The target is a GFA family protein from Alphaproteobacteria.

Target sequence: MSKIEGGCLCGSIRYTSDTDPVMVVNCYCENCRKNSGSTHSFNLGMPFGSVTVTGDTIATYVDTTGASGQPFNRHFCSNCGTHFRSEGPAYEGIEMIKGGTLDNPEPFAPVAHIWCEQKLSWVSVPEGAPTFPRNPQ

Starting minibinder sequence: QHHRSDEARRRAALRIALRWNLQIAIRMLEQRAERGDVDPEEAEADRRFMRRLRRMMRAVDELFLKLNQ

Backbone model:
Amino acid sequence: MSKIEGGCLCGSIRYTSDTDPVMVVNCYCENCRKNSGSTHSFNLGMPFGSVTVTGDTIATYVDTTGASGQPFNRHFCSNCGTHFRSEGPAYEGIEMIKGGTLDNPEPFAPVAHIWCEQKLSWVSVPEGAPTFPRNPQ
Amino acid sequence: QHHRSDEARRRAALRIALRWNLQIAIRMLEQRAERGDVDPEEAEADRRFMRRLRRMMRAVDELFLKLNQ
Repeated sequence: MSKIEGGCLCGSIRYTSDTDPVMVVNCYCENCRKNSGSTHSFNLGMPFGSVTVTGDTIATYVDTTGASGQPFNRHFCSNCGTHFRSEGPAYEGIEMIKGGTLDNPEPFAPVAHIWCEQKLSWVSVPEGAPTFPRNPQ
Repeated sequence: QHHRSDEARRRAALRIALRWNLQIAIRMLEQRAERGDVDPEEAEADRRFMRRLRRMMRAVDELFLKLNQ
């Protein structure tokens, strides 16, 4: 019953949801690394349409550089640059919230780690946590 | 606004969620075996359980194929 609330760094974009995530994962692929400017992305998989977003600064980068070649829409704040949401056909019916943009991310620990074949060698995954070389099949 | 497209999106989300959670469970059992954390009897029980989980995953796929007809 943890609340989903968050937004971009500057506050121009806010989001809320009354729906629990259907998955929480860390992704270590190169595209997620570059998009986040971090060693990985931390994602809450939300049912598509379950997140209410407000703000005038929502912008989208259509990423076609992934292995599938299919578009993946990466949403960000045009004022401060914060990426907060991604969605595309690879995750039909799901929109991924960047968990680092939550006001209170503590309750949403990842249950799995994907694209570990591209993980930087000096980044640790919790002992015993499920890891996948790529997406679960 | 028509709710049929919303229902299809909900079904797609549920299918992904069910499949990923079954695969996560399978992966946890595989990793336990790789670490050597189980004796032969436990390993055999885990293999039986993974076969059941894989059958459930196929059943999920069949169910959602029928619902989309």

All structures and binding effects described here are computed, and however plausible, none has been measured.

Round 1 changes the binder's A to I at position 12 and R to K at position 27, both in its first helix. A12 touches target E92, while R27 lies along target P130, T131 and F132 and hydrogen-bonds to the T131 backbone. Predicted affinity falls. I12 adds target G93, and K27 keeps its neighbours but loses the hydrogen bond, a possible cause. The starting design remains the current lead.

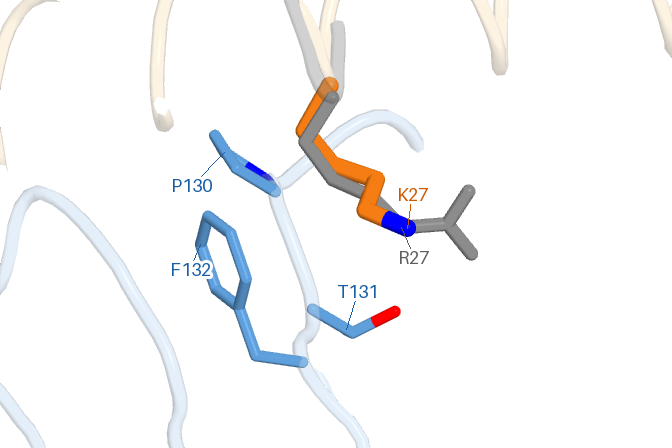
R to K at position 27 beside target P130, T131 and F132, with the old side chain gray, the new one orange and target residues blue. Here and below, any dashes link polar atoms that lie close in one sampled model; the text follows the consensus of the predictions, so the two can differ.

Round 2 combines A to N at position 13, next to target G93, with R to H at position 27, the partner of target T131. The design ranks far lower and is dropped. It cannot be placed reliably on the target, so contacts offer no explanation.

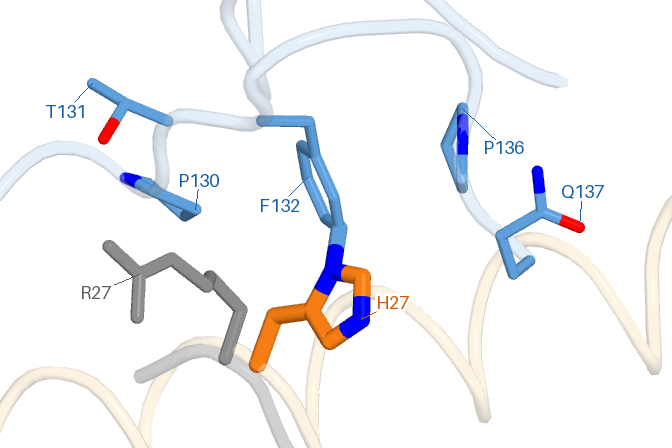
R to H at position 27, with target P130, T131 and F132.

Round 3 makes D to A at position 6, which has no stable target contact, and Q to I at position 23, which meets target P136 and hydrogen-bonds to the Q137 backbone. The pair is predicted to be helpful, and both changes enter the current lead. I23 gives up the bond but keeps both neighbours and reaches target F132, while binder I24 loses target A112. Nonpolar contact with the aromatic ring may explain the gain, though neither change is tested alone.

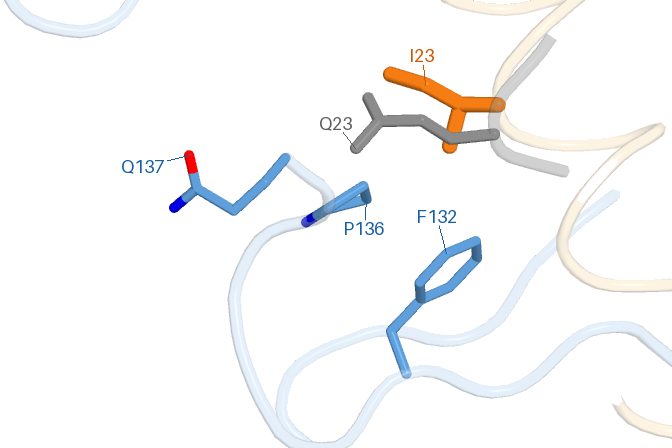
Q to I at position 23, with target F132, P136 and Q137.

Round 4 introduces R to V at position 19 and R to Q at position 27. These arginines hydrogen-bond to the target backbone at Q137 and T131, respectively. A much weaker binder is expected, and no dependable bound structure emerges. Removing both long hydrogen-bond donors may leave the helix poorly anchored.

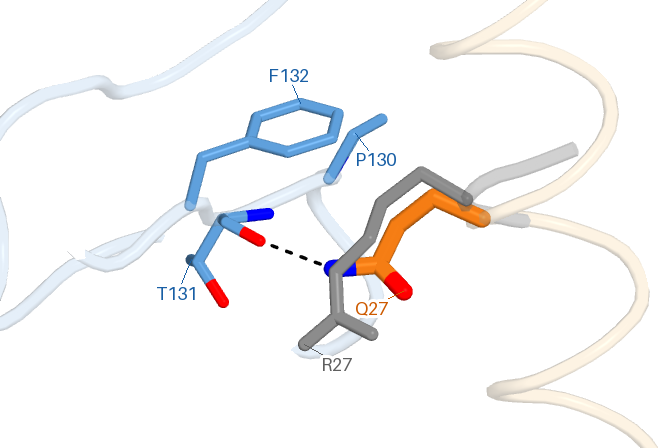
R to Q at position 27, with target P130, T131 and F132.

Round 5 changes W to G at position 20, where the ring rests against target M23, V25 and A112. The variant ranks lower. G20 only grazes target M23, and binder I24 trades target F132 for M23 and A112. Glycine probably leaves this hydrophobic strand surface poorly covered and may also loosen the helix.

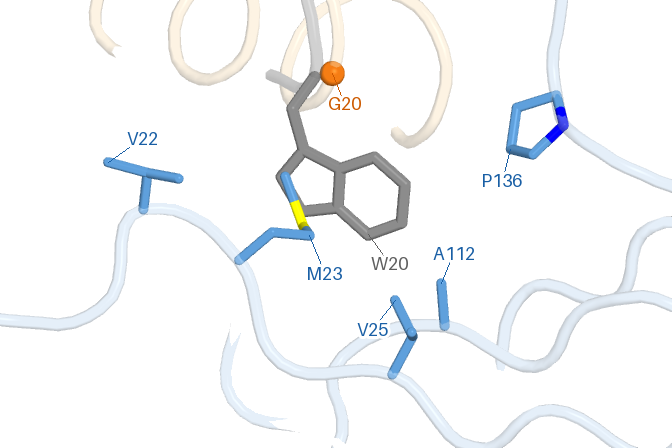
W to G at position 20, with target M23, V25 and A112.

Round 6 pairs H to M at position 2, a loop residue brushing target F48, with R to L at position 27, which contacts target P130 and F132 and bonds to T131. Predicted affinity falls sharply, and the binder's placement is uncertain. Leucine cannot supply arginine's side-chain hydrogen bond, which may matter, although each replacement of R27 has come with another change.

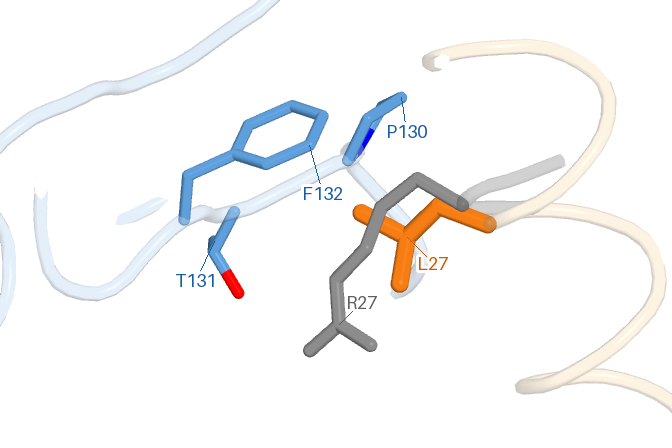
R to L at position 27, with target P130, T131 and F132.

Round 7 tests M to L at position 28, against target P130, and Q to H at position 31, which hydrogen-bonds to target T131 and to the backbone of A129 and T131. Together they are predicted to be harmful. L28 still meets target P130, but H31 bonds to the target's G128 backbone instead, and binder R27 loses its bond to target T131. New contacts with target Y91 and G93 apparently cannot offset the disrupted polar network.

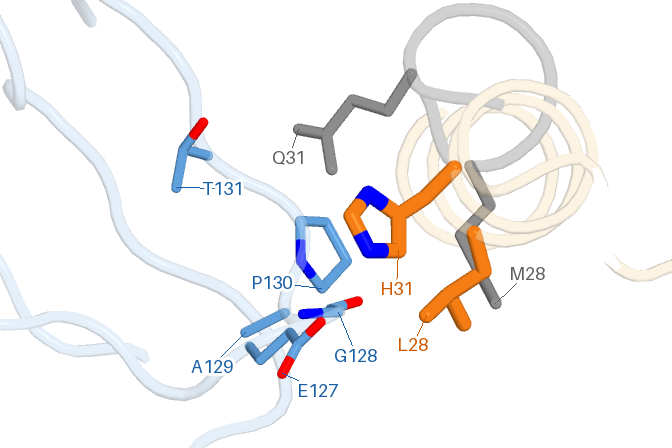
Q to H at position 31 and M to L at position 28, with target E127 through T131.

Round 8 changes R to S at position 35, which only skims target G128. The change is predicted to be harmless, but brings no gain and is not kept. S35 has no lasting target contact, suggesting that this position contributes little.

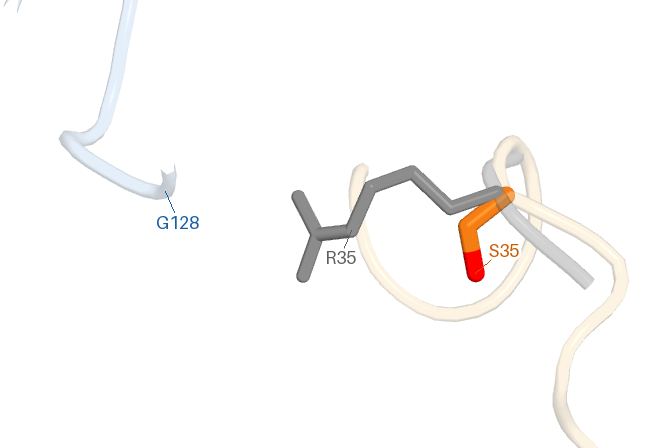
R to S at position 35, with target G128.

Round 9 changes only Q to T at position 31, the hydrogen-bond partner of target A129 and T131. The result is expected to be a weaker binder. T31 touches target G128 without those bonds, and binder I24 loses target P130, although binder R35 gains a salt bridge to target E127. Along with the histidine result, this suggests that glutamine's reach and amide geometry suit this loop.

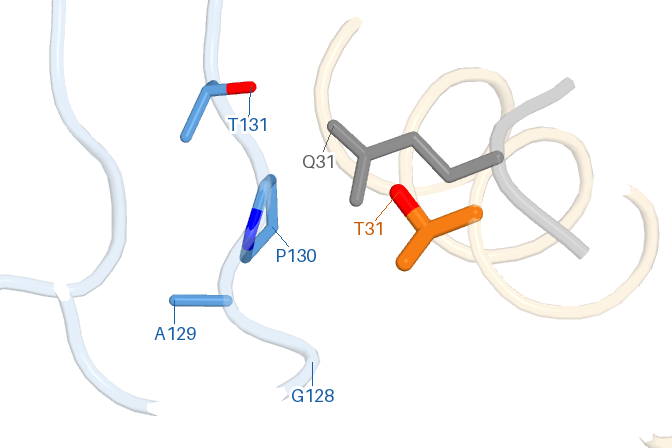
Q to T at position 31, with target G128 through T131.

Round 10 makes R to E at position 4, a loop residue salt-bridged to target E92, and A to S at position 17, against target V22. Predicted affinity holds about level, and the current lead stays. E4 loses steady contact while S17 still meets target V22, so the salt bridge appears dispensable.

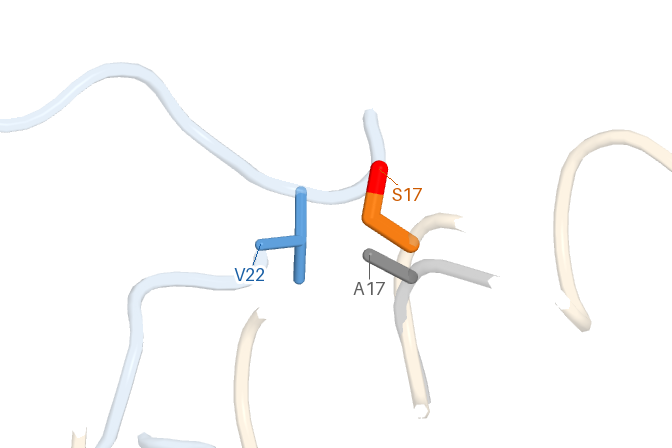
A to S at position 17, with target V22.

Round 11 tries W to V at position 20, over target M23, V25 and A112. Predicted affinity drops. V20 retains only target M23, and binder R19 loses its bond to target Q137. Since both valine and glycine fall short, this patch probably needs a broad side chain as well as a nonpolar one.

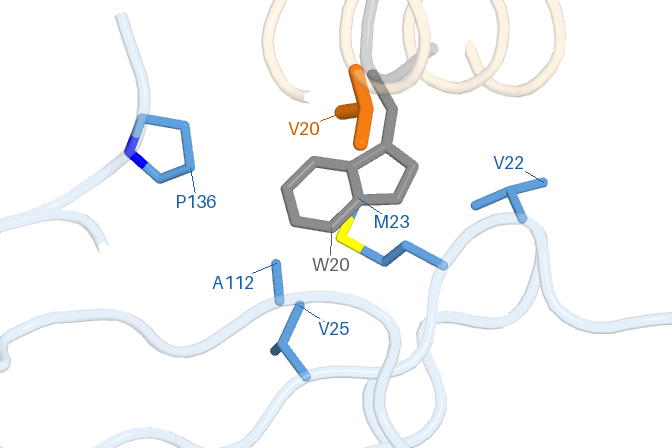
W to V at position 20, with target M23, V25 and A112.

Round 12 combines R to K at position 9, against target F48, with I to H at position 16, against target I94. The design ranks higher and becomes the current lead. Both contacts survive, K9 adds target G93, and H16 adds target Y91 and a hydrogen bond to the E92 backbone. Binder A6, A13 and I24 also gain target F48, G93 and V111, respectively. A ring that can hydrogen-bond plausibly suits this loop, though the credit may be shared with K9.

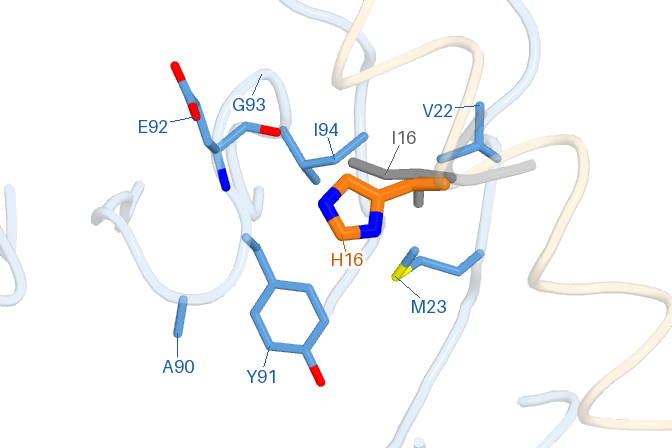
I to H at position 16, with target Y91, E92 and I94.

Round 13 makes A to N at position 13, beside target P47 and G93, and I to R at position 23, beside target F132, P136 and Q137. The combination is predicted to be very harmful. N13 adds a bond to the target's G93 backbone, but R23 retains only target F132, and binder A6 and I24 lose target F48 and V111. Crowding at position 13 or charge at position 23 could be responsible, and the same asparagine may also have contributed in round 2.

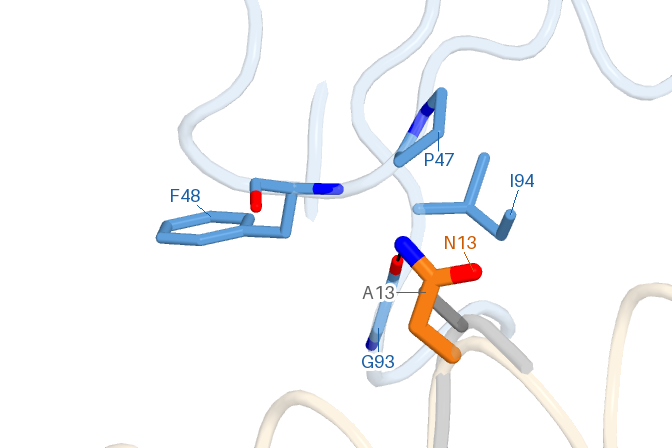
A to N at position 13, with target P47, F48 and G93.

Round 14 changes R to K at position 10, in marginal contact with target F48. The ranking is essentially unchanged, and the change is left behind. K10 is just as peripheral and keeps the positive charge, which probably explains the tolerance.

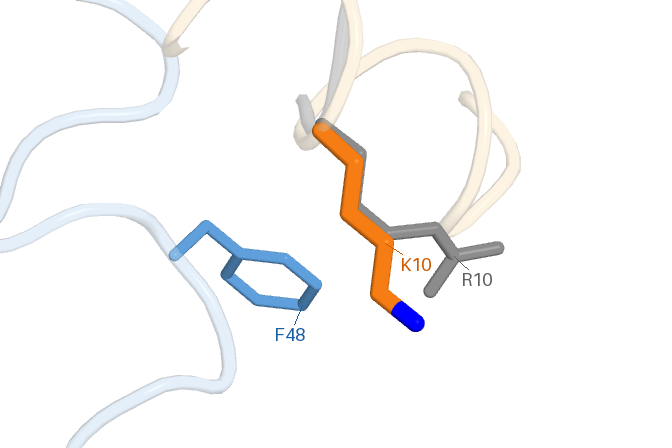
R to K at position 10, with target F48.

Round 15 changes I to W at position 24, which sits among target V111, P130 and F132. Predicted affinity falls steeply. W24 loses target P130 and spreads onto M23, A112 and P136, while binder W20 shifts from target V25 and A112 toward V22, Y91 and I94. The added bulk seems to push W20 out of its place.

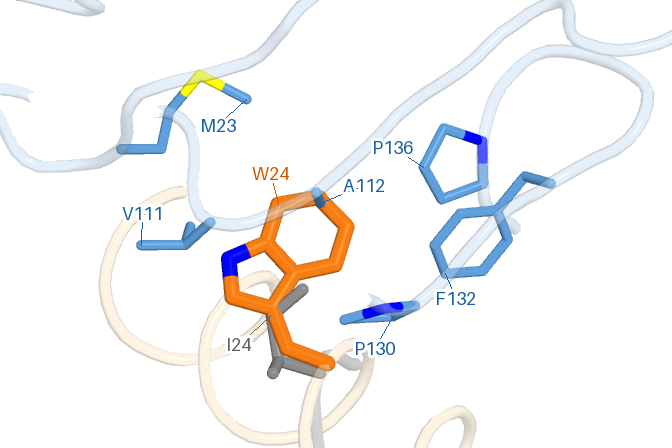
I to W at position 24, with target M23, V111, A112 and F132.

Round 16 introduces N to P at position 21, a helix residue without a persistent target contact. The variant is expected to be a stronger binder and becomes the current lead. P21 makes no steady contact either, while binder W20 gains target V22 and binder Q31 loses target P130. Proline usually bends or destabilizes a helix and might adjust the fit here, but the contacts do not clearly explain the gain.

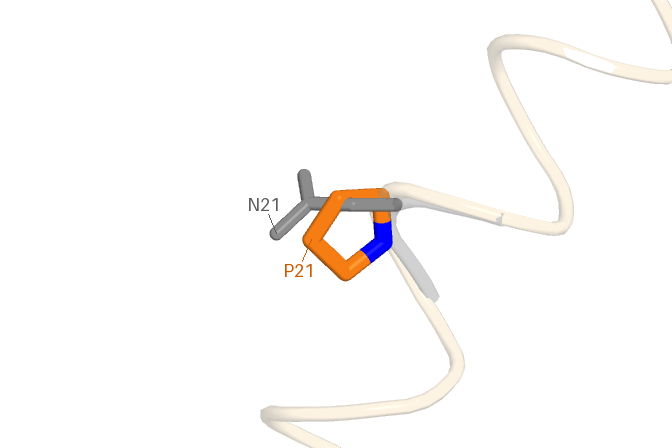
N to P at position 21, with no target residue near enough to show.

Round 17 makes H to F at position 16, which touches target Y91 and I94 and bonds to E92, and M to Y at position 28, against target P130. The pair is predicted to be harmless, without an advantage, and is not kept. F16 lies against target V22, M23 and I94, while Y28 only brushes target G128. Binder Q31 regains target P130, and binder W20 loses target V22. New hydrophobic contact may balance the lost hydrogen bond.

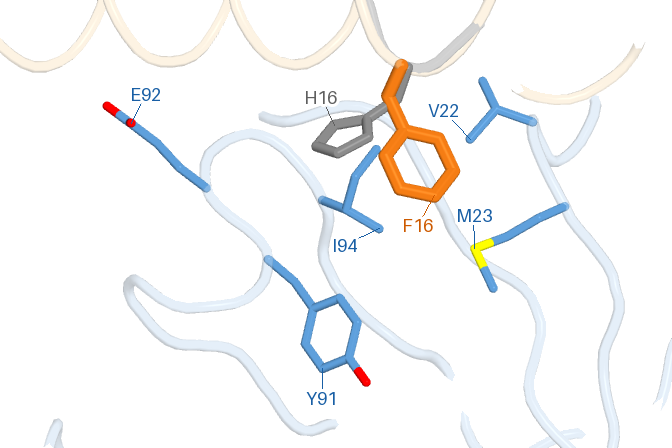
H to F at position 16, with target V22, M23, Y91, E92 and I94.

The best design comes from round 16 and ranks far higher than the start. It carries the new residues A6, K9, H16, P21 and I23.

Final sequence: QHHRSAEAKRRAALRHALRWPLIIAIRMLEQRAERGDVDPEEAEADRRFMRRLRRMMRAVDELFLKLNQ

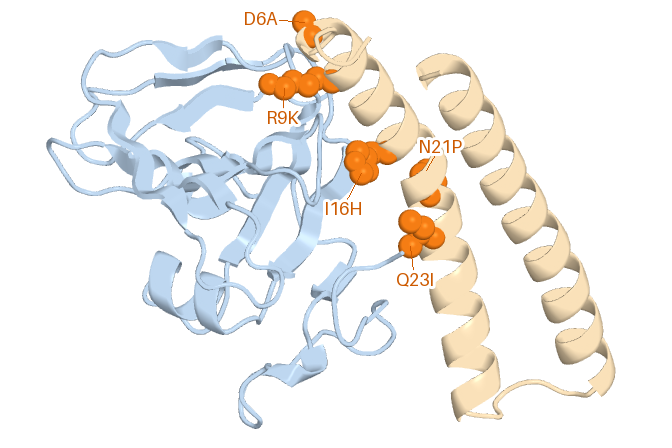
The final complex, with the target pale blue, the binder pale orange and side chains that differ from the start as orange spheres.

The predictions favor a binding helix with a hydrophobic centre and polar anchors to the target's loops. At the centre, binder position 20 calls for a large ring such as W over target V22, M23, V25 and A112, with medium nonpolar side chains at positions 23 and 24 against target F132. Binder R27 and Q31 supply hydrogen bonds to the target's A129 to T131 loop, and binder R19 bonds to target Q137. Among these anchors, only Q31 is tested alone.

Toward target F48 and the Y91 to G93 loop, the favored binder has K9, a small A13 and a ring at position 16, either H or apparently F. P21 seems to help indirectly, while positions 4, 10, 17 and 35 tolerate the changes tried. The predictions argue against shrinking W20, putting a bulky ring at position 24 or replacing Q31 and, on the evidence of paired changes, against replacing R27 or introducing N13 and R23.